Designing a minibinder against a Flavonifractor DUF3599 domain

The chemical problem at this site is how to cover a mixed surface. Leucine, methionine and aromatic side chains from the target's helices and strands lie among glutamines and arginines, so a binder has to bury the greasy groups without stranding the polar ones. The target is the DUF3599 domain-containing protein from Flavonifractor, possibly just one domain of it, and the binder is a helical 66-residue miniprotein.

Target sequence: MNRTLLGTMLRRYGQSVTVTDCDGGQTDTRAFVQPILERGETDLQVHPTPLGTRRGDRYLYLGAAEVPLRAGDRVEGLGLTFRVQTAQPIPVGDAISHWWAILRVKGETEP

Starting binder: SISLEEAVRILEEIVREDSDDMKERIYRLASRLSERQLERLLLYALRHIGDERAIRYISTYIAENQ

Modelled complex:
Amino acid sequence: MNRTLLGTMLRRYGQSVTVTDCDGGQTDTRAFVQPILERGETDLQVHPTPLGTRRGDRYLYLGAAEVPLRAGDRVEGLGLTFRVQTAQPIPVGDAISHWWAILRVKGETEP
Amino acid sequence: SISLEEAVRILEEIVREDSDDMKERIYRLASRLSERQLERLLLYALRHIGDERAIRYISTYIAENQ
Repeated sequence: MNRTLLGTMLRRYGQSVTVTDCDGGQTDTRAFVQPILERGETDLQVHPTPLGTRRGDRYLYLGAAEVPLRAGDRVEGLGLTFRVQTAQPIPVGDAISHWWAILRVKGETEP
Repeated sequence: SISLEEAVRILEEIVREDSDDMKERIYRLASRLSERQLERLLLYALRHIGDERAIRYISTYIAENQ
């Protein structure tokens, strides 16, 4: 994890997650994983907020530059399993600063 | 300079209005903030706003200016 403000924030305030790639390789990392506010879109699971409703199955991921994500990867954290719907590196100059992704809850409930 | 409370109010307005120039308005807001204020604004957006575009623009601004 780099020494940037975002890196420090991830380390201090992020959640512990495990990323599993398509080859089964697992990486433990720190990331922001937060529910997404949805406006006007249809979904059976919604959670009201001061600015509107939040769908229960879409999550934002903001994570460390050294942990790449691809669509279809799995993310485990918050007691949930997610699938990466889309992912992109955020470049700053000649380097990747962080990864930004949209996750979908796939639900992994163990009684 | 502006206070964190004012910055939060402006950010909420920008998200509520949902105009095509959201990025430009967020960058203009961010340019008026200290590093500490930007950290707090991003944390607020993550915890209380949940708009993925706003979070993306704030975090990208931070990365470009650190």

Every structure and binding verdict here comes from computation, not measurement. Each variant is built on the incumbent, meaning the best design so far, and compared with it. Edited positions always belong to the binder, which initially faces the target mainly with helices 3 and 4.

1. Arg16Lys and Ser59Gly. Arg16, in helix 1, grazes target Arg39, while Ser59, in helix 4, lightly touches target Leu6, Leu62 and His98. In the prediction, this variant's engagement with the target likely fades. Lys16 finds no steady partner, and Gly59 keeps only faint contact with target Leu6 and His98. Glycine removes a side chain and tends to loosen helices, which makes it a plausible culprit, though the edits are not separated here.

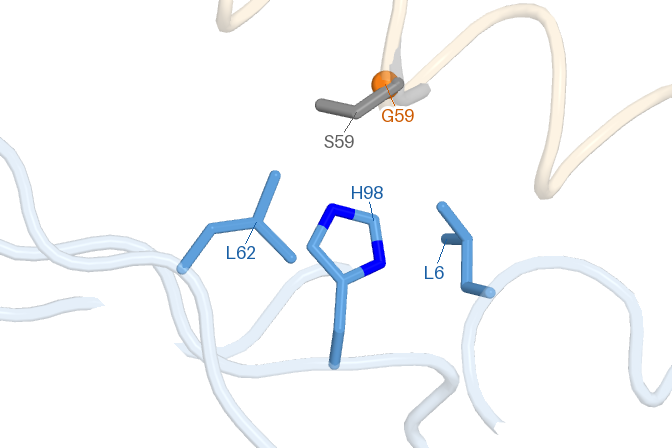
Ser59Gly beside target Leu6, Leu62 and His98, with the old side chain gray, the new one orange and target residues blue, as in all the close-ups. Here and below, any dashes link polar atoms that lie close in one sampled model; only those that persist from model to model count as bonds in the text.

2. Ile49Val. Ile49, at the end of helix 3, only brushes target Leu37. Against the incumbent, the variant ties on predicted affinity, and the starting design stays. Valine brushes the same residue, so the missing carbon probably buries little. Elsewhere, binder Glu64 gains contact with target Val92, and binder Glu39 loses it with target Leu5.

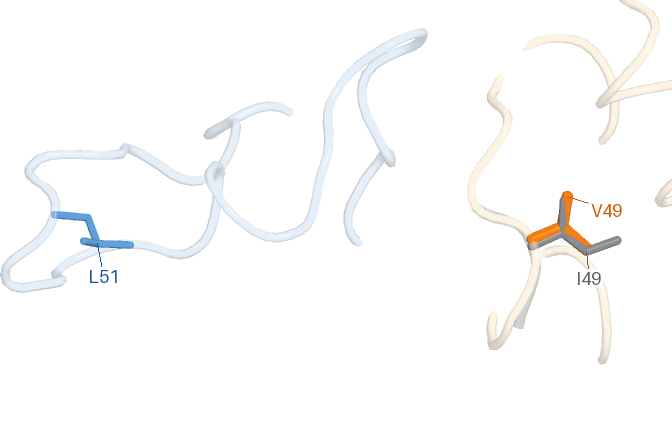
Ile49Val, shown with target Leu51.

3. Glu39Val, Leu46Phe and Asp51Val. In helix 3, Glu39 lies against target Leu5 and Met9, and Leu46 against target Phe32 and Gln34. Asp51, in the following loop, grazes target Arg39. Relative to the incumbent, the modelled variant probably binds far worse. Val39 keeps the old partners and Phe46 adds target Val33, but Val51 has no steady contact, and the backbone hydrogen bond between binder Gly50 and target Leu37 disappears. Either the bulkier ring or the loss of aspartate could be displacing the loop.

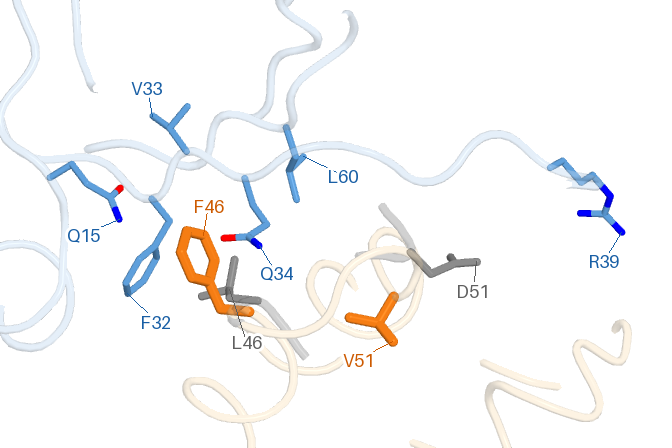
Leu46Phe and Asp51Val among target Gln15, Phe32, Val33, Gln34, Arg39 and Leu60.

4. Arg16Lys, Arg47Glu and Ile55Val. Arg16 grazes target Arg39, Arg47 in helix 3 grazes target Tyr13, and Ile55 in helix 4 rests on target Leu60. It seems that these edits, when placed in the incumbent, favor predicted binding, and all three are carried forward. Lys16 has no steady contact and Glu47 just brushes target Gln34, but Val55 reaches both Leu60 and Leu62 of the target. Binder Ser59 now hydrogen-bonds to target His98, and a backbone hydrogen bond links binder Glu52 to target Trp100. The smaller valine may let helix 4 settle closer, although no single edit can claim the gain.

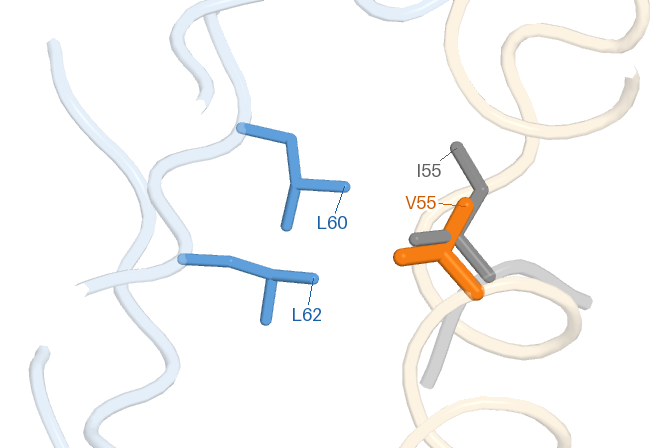
Ile55Val next to target Leu60 and Leu62.

5. Glu47Tyr. Glu47 makes only glancing contact with target Gln34. The variant's predicted engagement with the target likely intensifies, and it becomes the incumbent. Tyr47 lies against target Phe32 and Gln34 and hydrogen-bonds to target Gln15 and the backbone of target Tyr13. Tyrosine appears to suit this mixed patch because its ring covers surface while holding a hydroxyl out to polar partners.

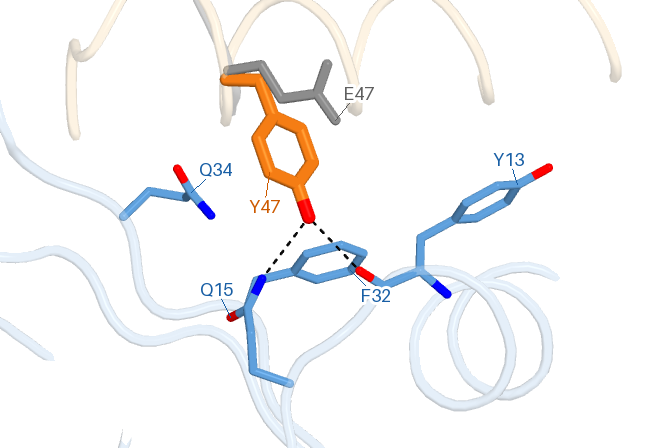
Glu47Tyr with target Tyr13, Gln15, Phe32 and Gln34.

6. Tyr47His, Glu52Asn and Ser59Lys. Tyr47 holds the contacts just described. Glu52, in helix 4, forms salt bridges with target Arg39 and Arg58, lies against target Ile36, Trp100 and Ile102, and shares that backbone bond with Trp100. Ser59 touches target Leu62 and hydrogen-bonds to target His98. Against the incumbent, the variant loses heavily on predicted affinity. No reliable bound arrangement emerges, so there are no new contacts to read. Shortening the aromatic side chain, removing the negative charge and crowding in a lysine could each contribute.

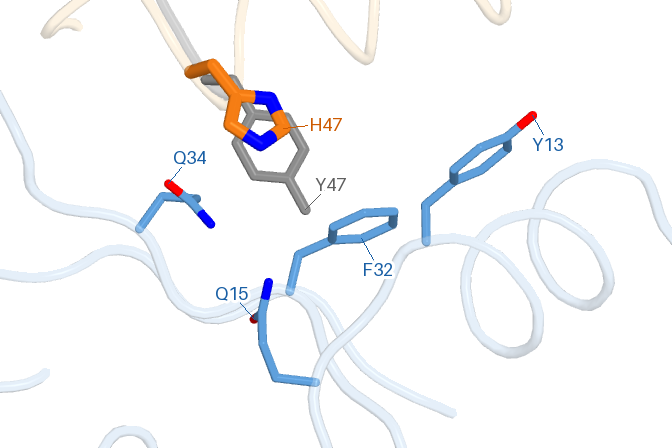
Tyr47His, laid onto the earlier design's pose, with target Tyr13, Gln15, Phe32 and Gln34.

7. Glu35Arg and Tyr47Gln. Glu35, early in helix 3, leans on target Leu5, and Tyr47 spans target Tyr13, Gln15, Phe32 and Gln34. Relative to the incumbent, the modelled variant probably binds worse. Arg35 only skims the leucine, Gln47 has no steady partner, and binder Glu52 loses its salt bridge to target Arg39. Glutamine can make hydrogen bonds but presumably lacks tyrosine's reach and flat surface, and Glu35Arg may share the cost.

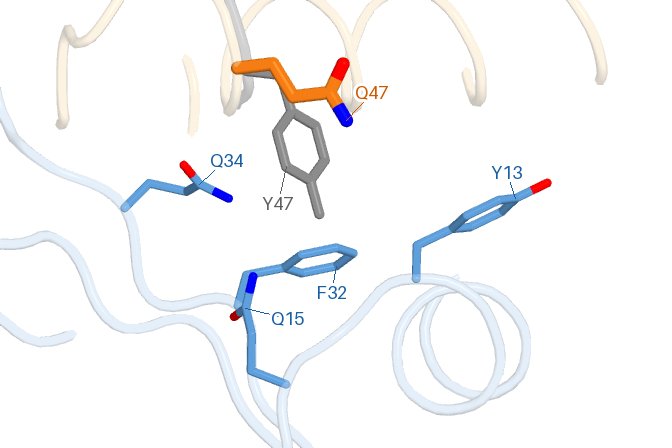
Tyr47Gln with target Tyr13, Gln15, Phe32 and Gln34.

8. Arg56His. Arg56, in helix 4, lies across target Ile90 and Trp100. It seems that this edit is inconsequential for predicted binding, so it is not kept. Histidine touches the same residues, with small contact shifts at binder Val55 and Ser59. This suggests that covering the patch matters more than arginine's charge.

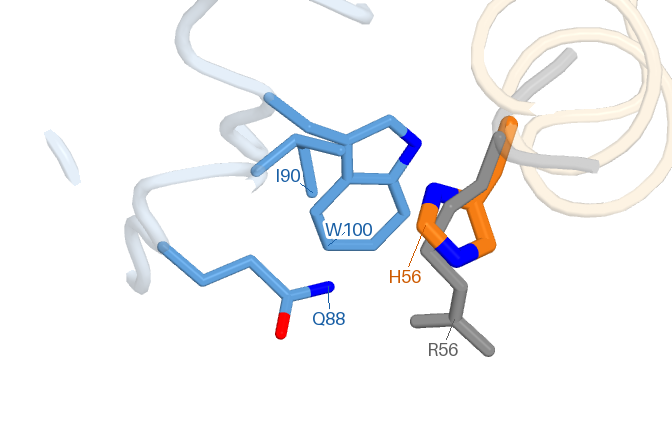
Arg56His near target Gln88, Ile90 and Trp100.

9. Leu43Phe. Leu43, in the middle of helix 3, nestles among target Met9, Tyr13 and Phe32. The variant's computed engagement with the target likely fades. Phenylalanine keeps those partners, but binder Tyr47 loses its hydrogen bond to the backbone of target Tyr13. The larger ring may nudge the helix enough to spoil a bond one turn away.

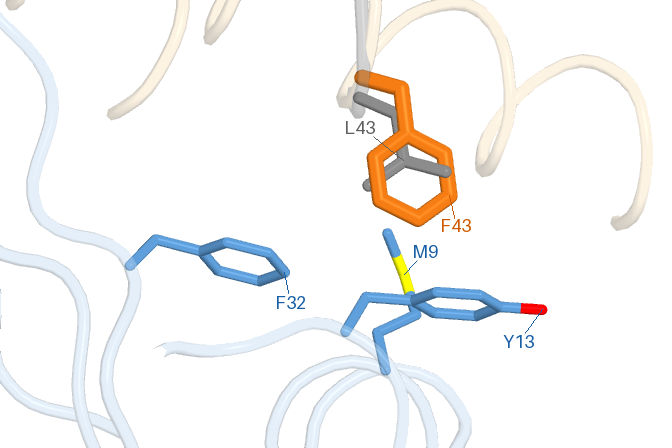
Leu43Phe among target Met9, Tyr13 and Phe32.

10. Leu42Val and Asp51Leu. Leu42, in helix 3, contacts target Met9, and Asp51 forms a salt bridge with target Arg39 in this incumbent. The variant loses by a wide margin on predicted affinity. Val42 still reaches the methionine, but Leu51 has no steady partner. Binder Gly50 loses its backbone bond to target Leu37, and binder Glu52 loses its salt bridges to target Arg39 and Arg58. As in variant 3, a hydrophobic residue at 51 coincides with loss of the loop's backbone bond. That implicates the aspartate, without clearing Leu42Val.

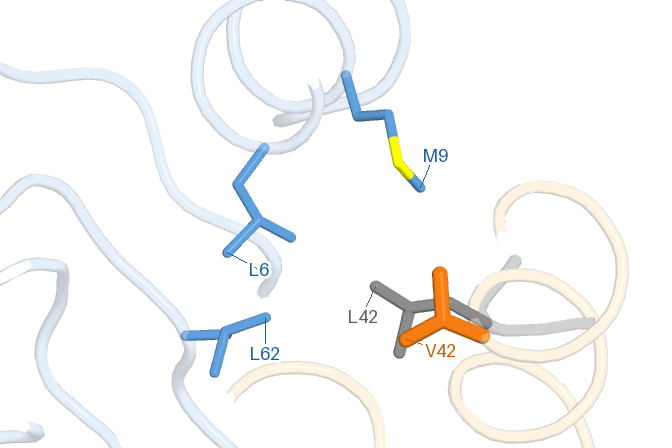
Leu42Val with target Leu6, Met9 and Leu62.

11. Leu43Thr and Glu64Phe. Leu43 sits among target Met9, Tyr13 and Phe32, while Glu64, late in helix 4, grazes target Val92. Relative to the incumbent, the variant is expected to bind far worse. The prediction gives no trustworthy placement on the target. A short, polar threonine would probably leave the hydrophobic patch poorly covered, though an effect of Phe64 cannot be excluded.

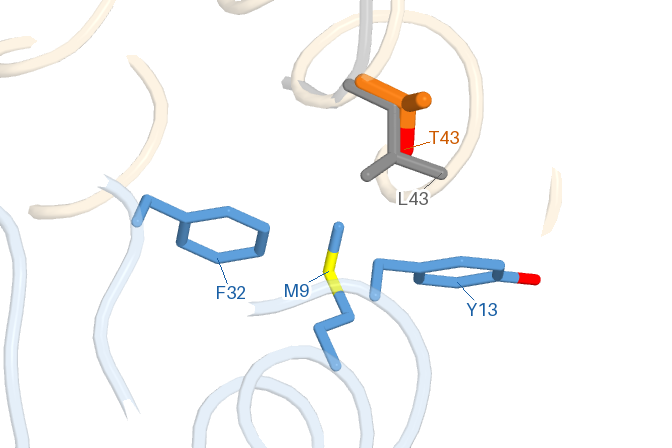
Leu43Thr among target Met9, Tyr13 and Phe32.

12. Arg40Lys and Leu43Val. Arg40, in helix 3, skims target Tyr13, and Leu43 has the same partners as before. It seems that this pair is strongly unfavorable to predicted binding. Lys40 has no steady contact, and Val43 retains only target Tyr13. Binder Asp51 and Glu52 also lose their salt bridges to target Arg39. Valine appears too short to span the patch. Taken with the phenylalanine and threonine variants, this points to a need for leucine's size and shape, although only phenylalanine is tested alone.

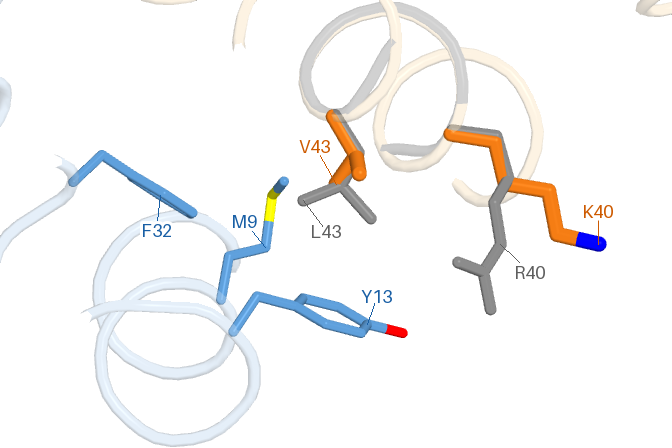
Leu43Val and Arg40Lys with target Met9, Tyr13 and Phe32.

13. Glu12Val and Arg56Phe. Glu12, in helix 1, has no steady target contact, and Arg56 covers target Ile90 and Trp100. The variant's predicted engagement with the target likely intensifies, and both edits join the incumbent. Val12 likewise has no steady partner, while Phe56 takes over arginine's contacts and binder Val55 gains target Trp100. In exchange, binder Leu43 and Tyr47 lose target Phe32, and the backbone bond between binder Glu52 and target Trp100 goes. A nonpolar ring plausibly suits isoleucine and tryptophan better than arginine or histidine does, but Val12 could be helping indirectly.

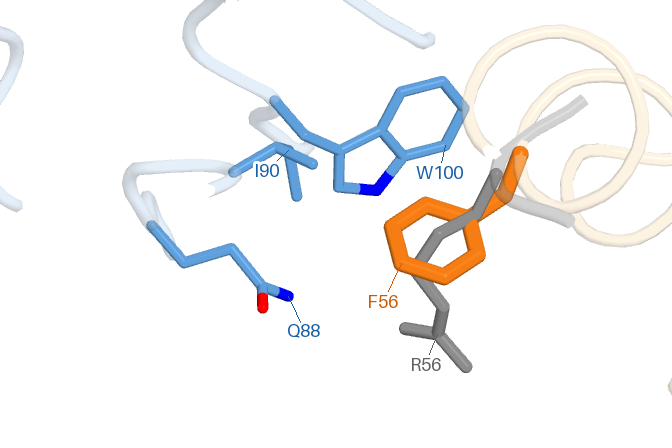
Arg56Phe near target Gln88, Ile90 and Trp100.

14. Ala63Glu. Ala63, in helix 4, lightly touches target Leu6, Val92, Ser97 and His98. Against the incumbent, the variant loses badly on predicted affinity. Yet Glu63 looks well connected, pressing on target Leu6 and Ser97 and hydrogen-bonding to target Thr4, Ser97 and the Leu6 backbone. Further along, binder Glu52 loses target Leu60 and binder Val55 loses target Trp100, while other contacts form. Wedging a large, charged group into a tight space may cost more than the new bonds repay.

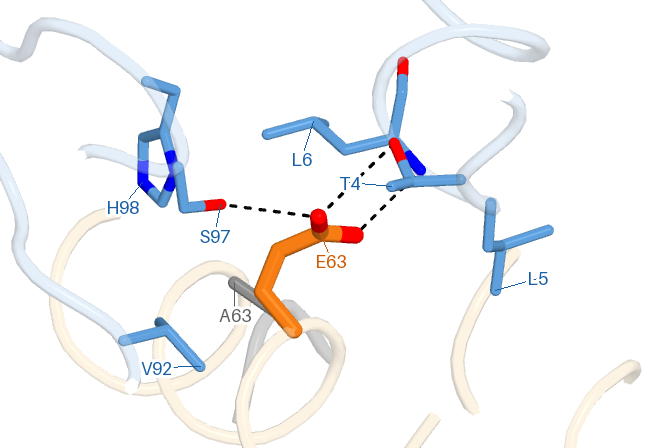
Ala63Glu surrounded by target Thr4, Leu5, Leu6, Val92, Ser97 and His98.

15. Ile62Val. Ile62, in helix 4, rests against target Leu5 and Leu6. Relative to the incumbent, the modelled variant probably binds about the same, and isoleucine stays. Valine keeps both contacts, and binder Tyr47 regains target Phe32. Either branched hydrophobic side chain seems sufficient here.

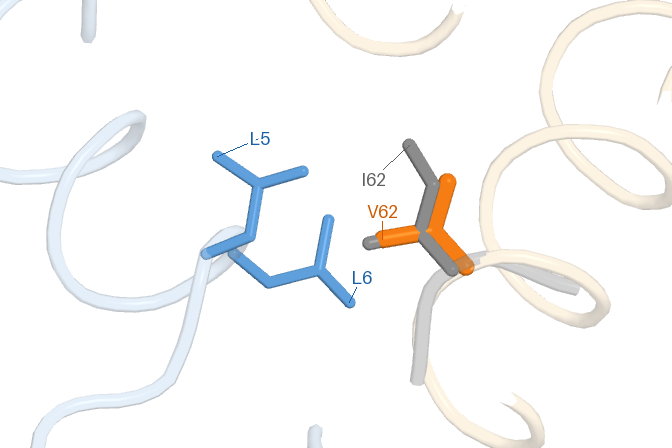
Ile62Val beside target Leu5 and Leu6.

16. Ala63Leu. Ala63 again starts in light contact with target Leu6, Val92, Ser97 and His98. It seems that this edit is highly unfavorable to predicted binding. Leu63 presses against target Leu6 and Ser97, and some contacts form elsewhere, but binder Phe56 loses target Ile90 and binder Gln66 loses its hydrogen bond to the target's Leu5 backbone. Since both a charged and a nonpolar replacement fare poorly, size is the likely problem. Alanine's light contacts may reflect a lack of room.

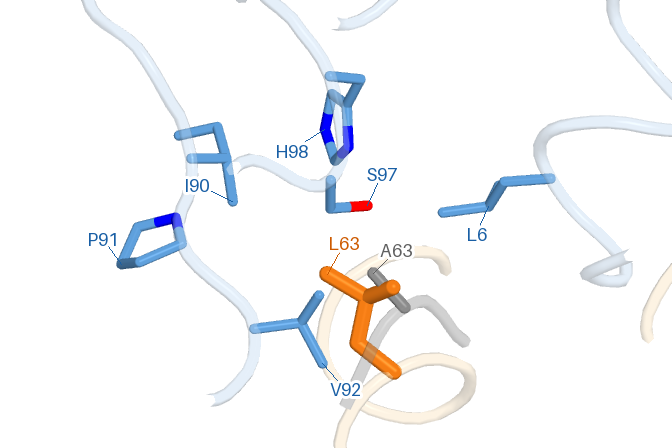
Ala63Leu among target Leu6, Ile90, Pro91, Val92, Ser97 and His98.

17. Tyr47Ala. Tyr47 hydrogen-bonds to target Gln15 and the backbone of target Tyr13, and lies against target Gln34. The variant's computed engagement with the target likely fades sharply. Alanine makes neither bond and merely grazes Gln34, while contacts shift around binder Leu43, Glu52 and Val55. This single edit supports tyrosine's importance, though it cannot separate the ring's contribution from the hydroxyl's.

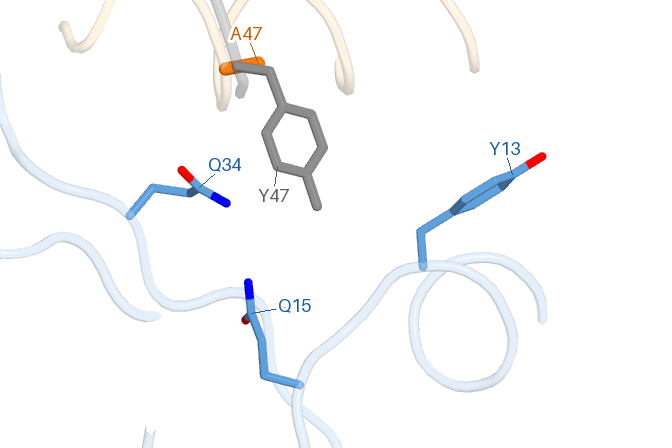
Tyr47Ala with target Tyr13, Gln15 and Gln34.

18. Leu42Glu. Leu42 sits against target Met9. Against the incumbent, the variant suffers a large loss in predicted affinity. No dependable complex is obtained. The likely reason is the cost of burying a carboxylate in hydrophobic surroundings, which could also disturb the binder's own fold.

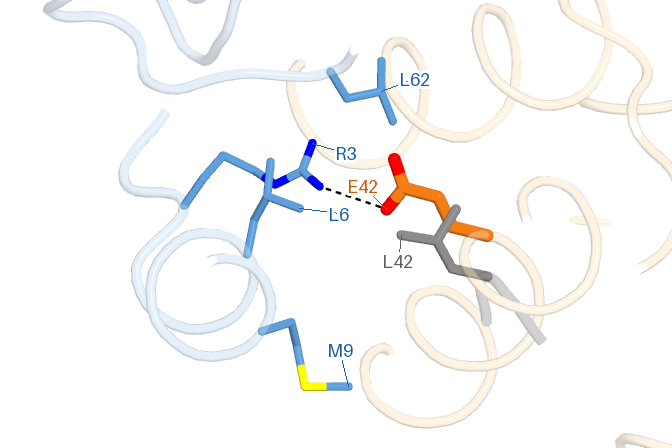
Leu42Glu near target Arg3, Leu6, Met9 and Leu62.

The best design overall is variant 13, which differs from the start by Glu12Val, Arg16Lys, Arg47Tyr, Ile55Val and Arg56Phe. It is predicted to bind far better than the starting binder, with a confidently modelled interface.

Final binder: SISLEEAVRILVEIVKEDSDDMKERIYRLASRLSERQLERLLLYALYHIGDERAVFYISTYIAENQ

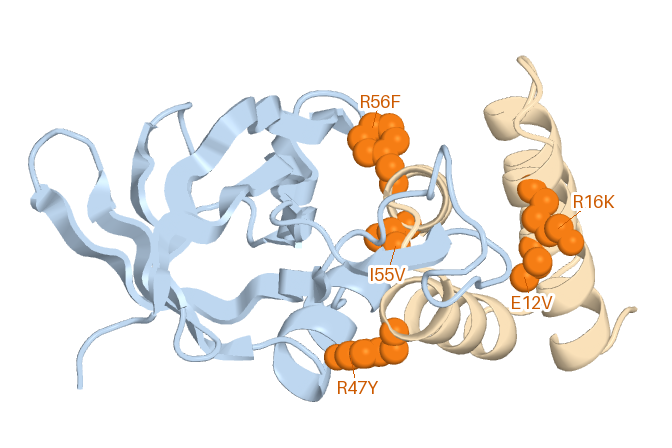
The whole final complex, with the target pale blue, the binder pale orange and the side chains that differ from the start as orange spheres.

On binder helix 3, the predictions favor leucines at 42 and 43 against target Met9, with Leu43 also covering target Tyr13. The best design also keeps Leu46 against target Phe32 and Gln34. The clearest single gain is tyrosine at 47, which combines a ring against target Gln34 with hydrogen bonds to target Gln15 and the Tyr13 backbone. Around the loop, the predictions favor keeping binder Gly50's backbone bond to target Leu37, with acidic residues at 51 and 52 facing target Arg39 and Arg58.

On helix 4, they favor valine at 55 and phenylalanine at 56 over the target's Leu60, Ile90 and Trp100, although each arrives alongside other edits. Position 62 accepts isoleucine or valine against target Leu5 and Leu6, and position 63 appears to need something as small as alanine. The predictions argue against a negative charge at 42, a bulkier residue at 43 or 63, and losing the tyrosine at 47. On weaker evidence from combined edits, they also disfavor a shorter side chain at 43, a hydrophobic one at 51, and glycine or lysine at 59.